# Shaping an antibody Fv against the thioesterase PaaI

This site on the acyl-coenzyme A thioesterase PaaI from Pelotomaculum poses a mixed chemical problem. Adjacent helical aspartates sit near loops that present amides, exposed backbone and nonpolar side chains. A binder must compensate polar groups for the water they lose while fitting the hydrophobic surface beside them.

Target: MPDMEKIKEKISTDPFASMLGVRFDELGEGYVKLSMQVRDDMLNFNGSMHGGVIFSFADIAFSAASNSHGTVAVALHADITYLKAVPPGSTLIATGVEKNRTRRTGLYSINIDDADGNHIAVFQGVVYRMDQPLF

Starting Fv: VH: EVQLQQSGPELVKPGASVKISCKASGYTFTLYAMNWVKQSHGKNLEWIGLIYVKWDLTRYNQKFKGKATLTVDKSSRTAYMELLSLTSEDSAVYYCARVDYAKLASDVWGAGTTVTVSS VL: DIQMTQTTSSLSASLGDRVTISCRASQDVGNYLHWYQQKPDGTVNLLIFYAKNLHSGVPSRFSGSGSGTDYSLTISNLEQEDIATYFCQQTYNYPRTFGGGTKLEIK

Predicted starting complex, target first:
Amino acid sequence: MPDMEKIKEKISTDPFASMLGVRFDELGEGYVKLSMQVRDDMLNFNGSMHGGVIFSFADIAFSAASNSHGTVAVALHADITYLKAVPPGSTLIATGVEKNRTRRTGLYSINIDDADGNHIAVFQGVVYRMDQPLF
Amino acid sequence: EVQLQQSGPELVKPGASVKISCKASGYTFTLYAMNWVKQSHGKNLEWIGLIYVKWDLTRYNQKFKGKATLTVDKSSRTAYMELLSLTSEDSAVYYCARVDYAKLASDVWGAGTTVTVSS
Amino acid sequence: DIQMTQTTSSLSASLGDRVTISCRASQDVGNYLHWYQQKPDGTVNLLIFYAKNLHSGVPSRFSGSGSGTDYSLTISNLEQEDIATYFCQQTYNYPRTFGGGTKLEIK
Repeated sequence: MPDMEKIKEKISTDPFASMLGVRFDELGEGYVKLSMQVRDDMLNFNGSMHGGVIFSFADIAFSAASNSHGTVAVALHADITYLKAVPPGSTLIATGVEKNRTRRTGLYSINIDDADGNHIAVFQGVVYRMDQPLF
Repeated sequence: EVQLQQSGPELVKPGASVKISCKASGYTFTLYAMNWVKQSHGKNLEWIGLIYVKWDLTRYNQKFKGKATLTVDKSSRTAYMELLSLTSEDSAVYYCARVDYAKLASDVWGAGTTVTVSS
Repeated sequence: DIQMTQTTSSLSASLGDRVTISCRASQDVGNYLHWYQQKPDGTVNLLIFYAKNLHSGVPSRFSGSGSGTDYSLTISNLEQEDIATYFCQQTYNYPRTFGGGTKLEIK
């Protein structure tokens, strides 16, 4: 069994997540909870949080949850449905859970909510699992 | 033509309040934010705060919390700033300035509103 | 708060000169740095956004440079209409602070 502390360290030092200011609040096998703040440089030209940033936030959660077993997992498919526009200054929470896992595949569901409990987006992703350790 | 028309000069007593208007024209009001800026003695510019018009959401410089209140009326395309409990230190020129989200800069400024607090 | 320092408060130059106005931030502002011109009548115009990008309708004799904490506005071939006070502003963090201004005069 991989050392969960080493796995958490590797996942939480993601430079893209760091650039976005993502906090890794909870990490477990097939489970993640992340948070981030919406900055003005994340807005689209209409003044709402850019959908690409919401997708990136969900994808970081997807990557964290799918790699949490210590085996390299790479994205095969991802889709997102946007439910509500997000103002600047909001706190977003991503909750990722594993729905199914086989030797070669994993299915993950990521919910994006704001601090008030509004549903912002839902994301579903499939990974291909490789016979390679993360470290 | 994009314009911001500010209300005229105010001469007010200490302790009173004043409400400055900034009427926007020539663009879609809800697609921009509105800054408010104080200029003291024709020199220093201080950022008071902004309002995200679409969201009716304000962000204040901590120095001006409790002093300034920013609002908008979307139907009349007008932004407002109310200054409370005026003192001589509030005597200044006050600008509204439209914020372009693509630039994060104020690309259109009003002509300014002079507030004079007489002792 | 991020402090914006324009060390030169007043600058005197001749028509046709090249002048450079400096602005220093107390921390890295990630090129979220803008330049404004305030004419003697109080009119304020955006000149440069994101450190180096010329705003639409601004003459090409204006240019911006710098990164990190150190930024500059350059005016080439100085003209009479360039008599103004020039302010930098950062929009990296709140509050969105301005420099103290540099007043440009023609001698």

Numbering runs sequentially along each chain. At the start, light Y94 and R96 meet target D40, and light Y32 meets target D41. Heavy Y52 and L104 also reach this acidic patch, and the heavy chain covers the loops around target N46 and P88. All structures and binding outcomes here are computed, and none has been measured. Each step mutates the template, the best design so far.

## Step 1: heavy Y to L at position 101, L to W at position 104

Together, these mutations are predicted to impair binding severely. Heavy Y101 lies against target L43, N46 and G47, and heavy L104 against both aspartates, but the variant cannot be placed reliably. Lost aromatic surface or crowding by tryptophan could be responsible. The template stands.

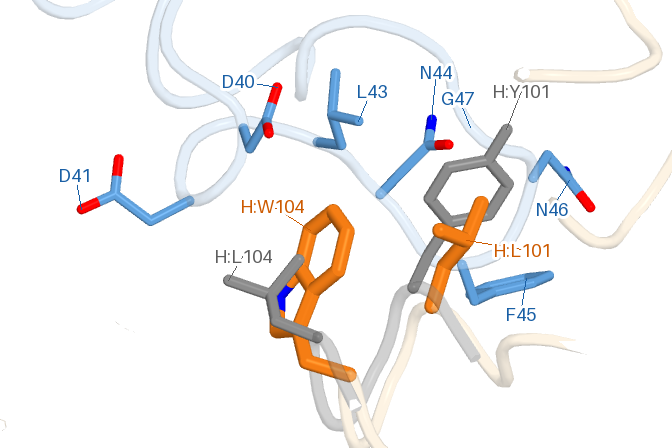
Heavy Y to L at position 101 and L to W at position 104, with old side chains gray, new ones orange, and target D40, D41 and L43 to G47 blue. Here and below, any dashes link polar atoms that lie close in one sampled model; a bond that most other predictions lack is treated as absent in the text.

## Step 2: heavy A to M at position 102

Predicted binding is essentially unchanged. Alanine has no stable contact, whereas methionine reaches target F45. Meanwhile heavy Y52 loses its packing against target D40, perhaps offsetting the gain. Alanine stays.

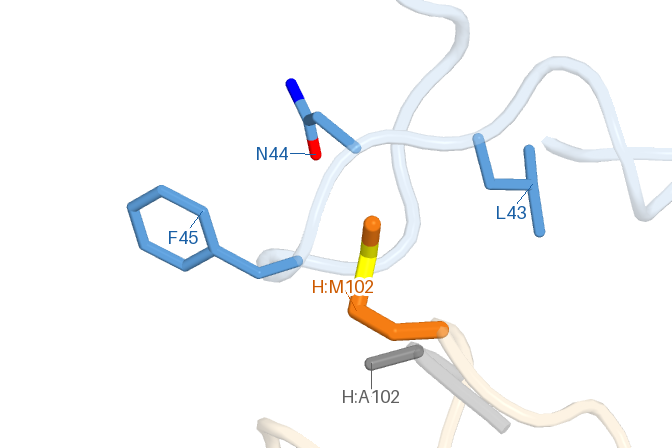
Heavy A to M at position 102, beside target L43, N44 and F45.

## Step 3: heavy Y to R at position 101

Arginine is predicted to impair binding greatly and is dropped. The tyrosine's contacts with target L43, N46 and G47 give way to an uncertain binding mode. A flexible, charged side chain is probably a poor substitute for a flat ring along this loop.

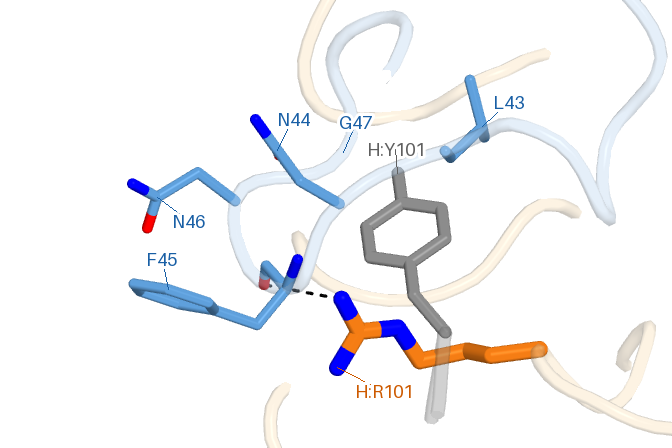
Heavy Y to R at position 101, with target L43 to G47.

## Step 4: heavy L to M at position 31

This mutation leaves predicted binding about level, so the template keeps leucine. Both side chains rest against target N46, and neither offers its amide a strong hydrogen-bonding partner.

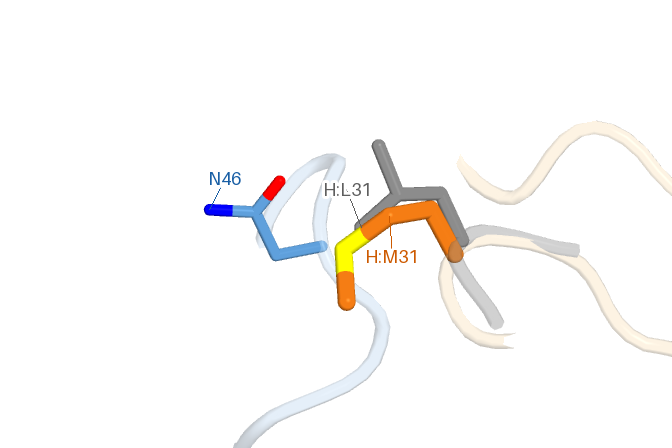
Heavy L to M at position 31, next to target N46.

## Step 5: heavy Y to T at position 52

A large impairment of binding is predicted, and the template holds. Tyrosine hydrogen-bonds to target D40 and lies against both D40 and P88, while the threonine variant has no dependable placement. The smaller residue probably cannot reach these partners, though this step does not separate the ring's role from the hydroxyl's.

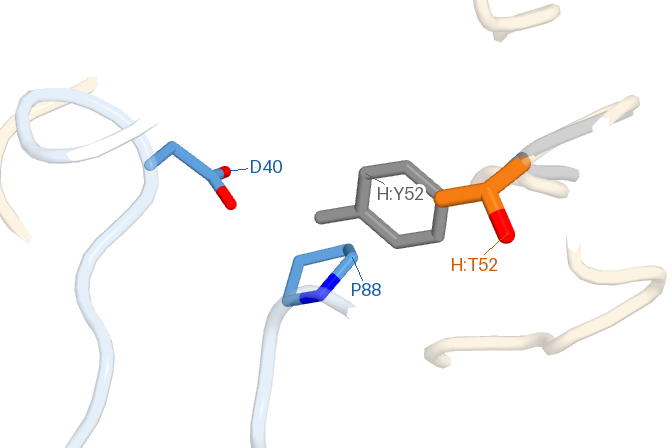
Heavy Y to T at position 52, with target D40 and P88.

## Step 6: light Y to K at position 92

Lysine is predicted to improve binding and enters the template. Neither residue makes steady contact with the target, so contacts do not explain the gain. Longer-range attraction to the acidic patch is one possibility.

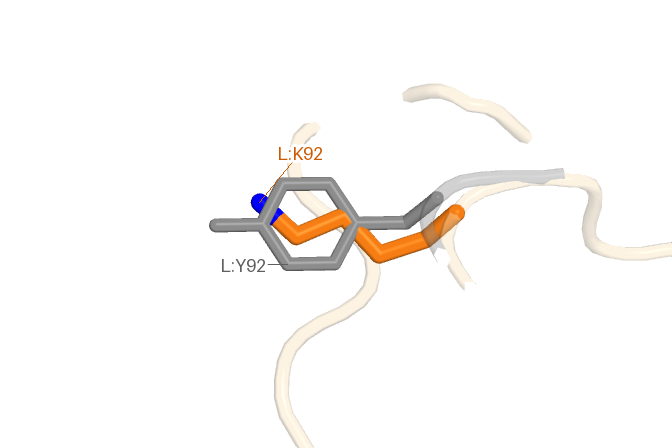
Light Y to K at position 92, with no target residue near enough to draw.

## Step 7: heavy W to I at position 55

The mutation is predicted to impair binding sharply and is discarded. Tryptophan hydrogen-bonds to the backbone of target G47 and spreads across S48, A85, V86 and P87. With isoleucine the complex becomes uncertain, plausibly because both the broad indole face and its NH donor are gone.

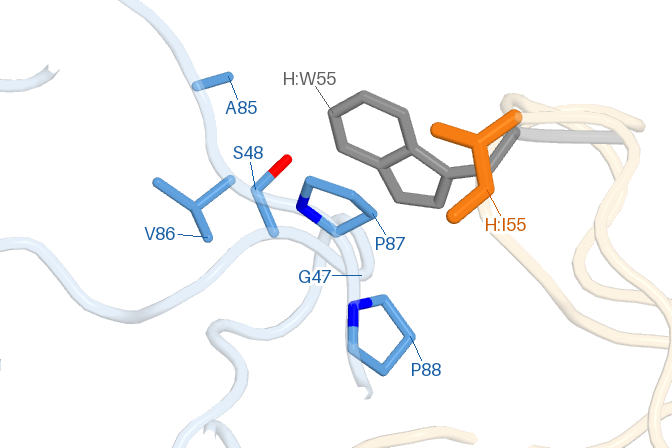
Heavy W to I at position 55, overlaid on the earlier design's pose, with target G47, S48 and A85 to P88.

## Step 8: heavy K to V at position 54

Valine is predicted to impair binding, so lysine remains. A hydrogen bond to target S48 is exchanged for a glancing contact with target N46. This polar edge appears to suit a long side chain ending in a donor.

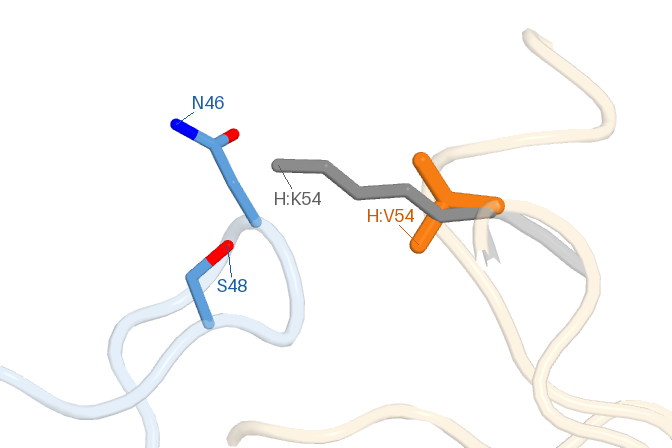
Heavy K to V at position 54, near target N46 and S48.

## Step 9: heavy R to P at position 59

Predicted binding is heavily impaired, and proline is rejected. Arginine only grazes target G89, and proline makes no lasting contact. So small a difference does not account for the size of the loss.

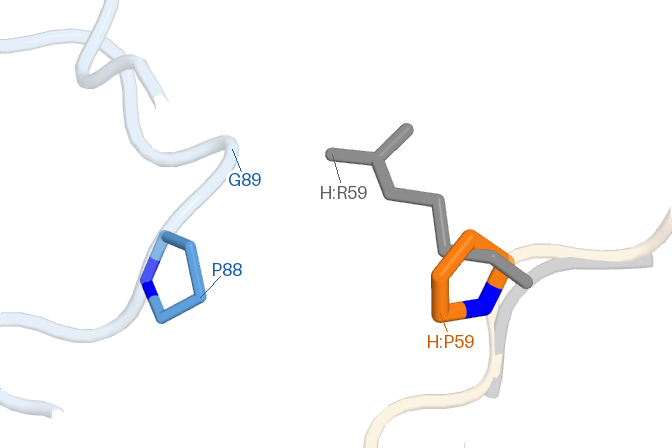
Heavy R to P at position 59, with target P88 and G89.

## Step 10: heavy L to E at position 57, Y to T at position 101

The pair is predicted to impair binding severely, and neither mutation is kept. In the template, heavy L57 brushes target P88 and heavy Y101 covers target L43, N46 and G47. The variant settles into no trustworthy arrangement. Losing the ring would fit the earlier results at heavy position 101, but the added negative charge may also contribute.

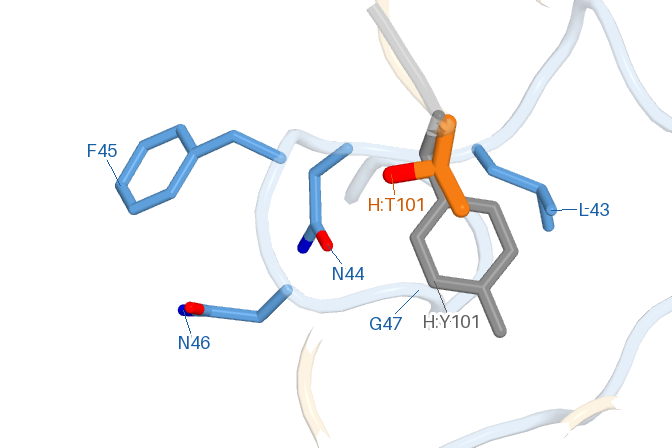
Heavy Y to T at position 101, alongside target L43 to G47.

## Step 11: heavy L to N at position 31, Y to F at position 52

These mutations are jointly predicted to improve binding, and both join the template. Heavy N31 preserves the contact with target N46 and adds a hydrogen bond to it. Heavy F52 stays against target P88 but gives up the bond and packing with D40. Elsewhere, heavy K54 gains a hydrogen bond to the backbone of target N46, and light Y94 gains packing against target D40.

Neither mutation can be credited alone. Set beside the threonine result, however, this suggests that heavy position 52 depends more on its ring than on its hydroxyl.

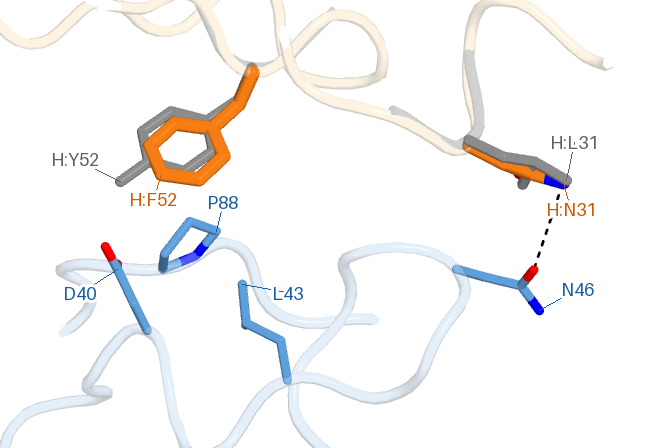
Heavy L to N at position 31 and Y to F at position 52, with target D40, L43, N46 and P88.

## Step 12: heavy L to M at position 104

An improvement in binding is predicted, and methionine is carried forward. In the current template leucine contacts only target D41, whereas methionine lies against D40 as well. Its unbranched, flexible chain may follow the helix surface more closely.

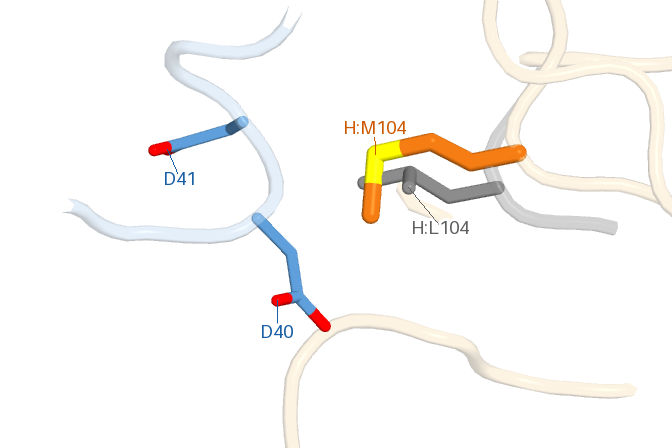
Heavy L to M at position 104, beside target D40 and D41.

## Step 13: heavy R to S at position 59

Serine is predicted to impair binding greatly and is set aside. Arginine merely skims target P88 and G89, yet without it the Fv has no reliable position. Since serine and proline both fare badly, proline's backbone constraint is an insufficient explanation. Arginine may supply useful charge or support neighbouring antibody residues.

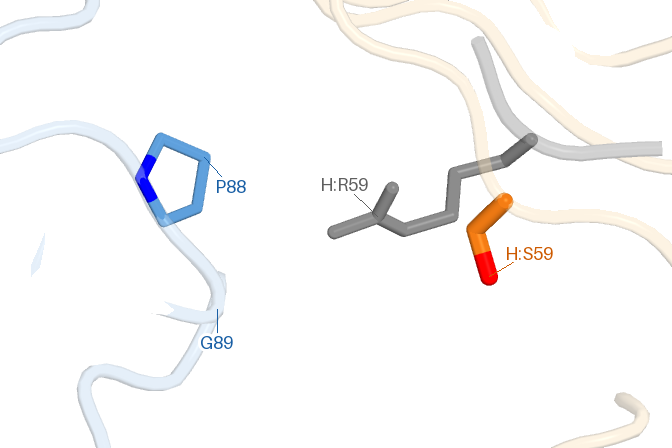
Heavy R to S at position 59, near target P88 and G89.

## Step 14: heavy F to V at position 52, light Y to N at position 32

This combination strongly impairs predicted binding, leaving the template as it is. Heavy F52 rests on target P88, while light Y32 lies against target D41 and hydrogen-bonds to it. No convincing complex emerges with the shorter replacements, and either lost ring could be the cause.

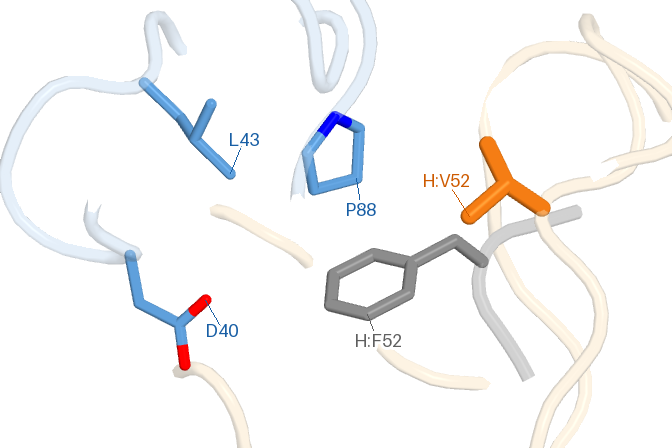
Heavy F to V at position 52, with target D40, L43 and P88.

## Step 15: heavy W to E at position 55

Glutamate is predicted to impair binding drastically, so tryptophan stays. The variant's placement is too uncertain to assign contacts. Like isoleucine, a glutamate side chain cannot donate a hydrogen bond to target G47 and probably covers little of S48 and A85 to P87.

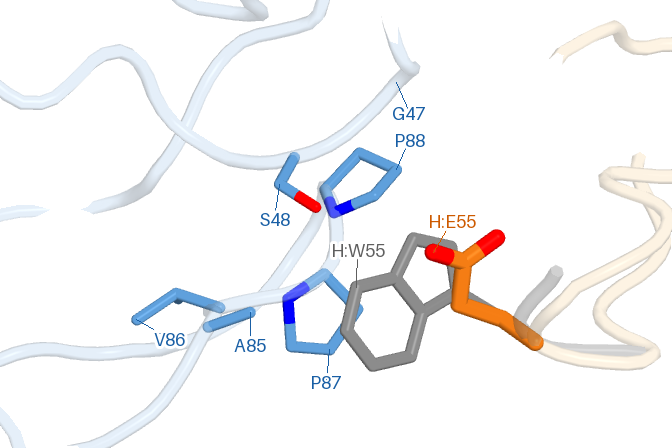
Heavy W to E at position 55, overlaid on the earlier design's pose, with target G47, S48 and A85 to P88.

## The resulting design and the site's preferences

The best design is the template from step 12, with light K92 and heavy N31, F52 and M104. Together these mutations are predicted to improve binding greatly over the start, and the interface is modelled with confidence.

Final Fv: VH: EVQLQQSGPELVKPGASVKISCKASGYTFTNYAMNWVKQSHGKNLEWIGLIFVKWDLTRYNQKFKGKATLTVDKSSRTAYMELLSLTSEDSAVYYCARVDYAKMASDVWGAGTTVTVSS VL: DIQMTQTTSSLSASLGDRVTISCRASQDVGNYLHWYQQKPDGTVNLLIFYAKNLHSGVPSRFSGSGSGTDYSLTISNLEQEDIATYFCQQTKNYPRTFGGGTKLEIK

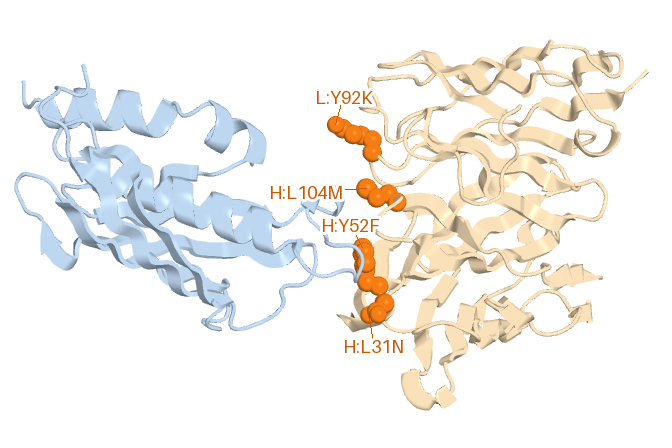
The final complex, with the target pale blue, the binder pale orange and side chains that differ from the start as orange spheres.

The predictions favor aromatic cover for the target's loops: heavy W55 across A85 to P87 with a bond to the G47 backbone, heavy Y101 along L43, F45, N46 and G47, and heavy F52 on P88, accompanied by heavy L57. Near target N46 they favor polar partners. Heavy K54 bonds to its backbone and heavy N31 rests against it, although the N31 hydrogen bond is absent from the final model.

At the aspartates, the favored arrangement has a salt bridge from light R96 and a hydrogen bond from light Y94 to target D40, a hydrogen bond from light Y32 to target D41, and flexible heavy M104 against both. The roles of light Y94 and R96 rest on modelled contacts alone. Basic residues are also preferred at light position 92 and heavy position 59, despite little or no direct contact.

The predictions argue against replacing the interface rings with nonaromatic side chains, removing the donor at heavy position 54, or assuming that a residue with few contacts is free to change.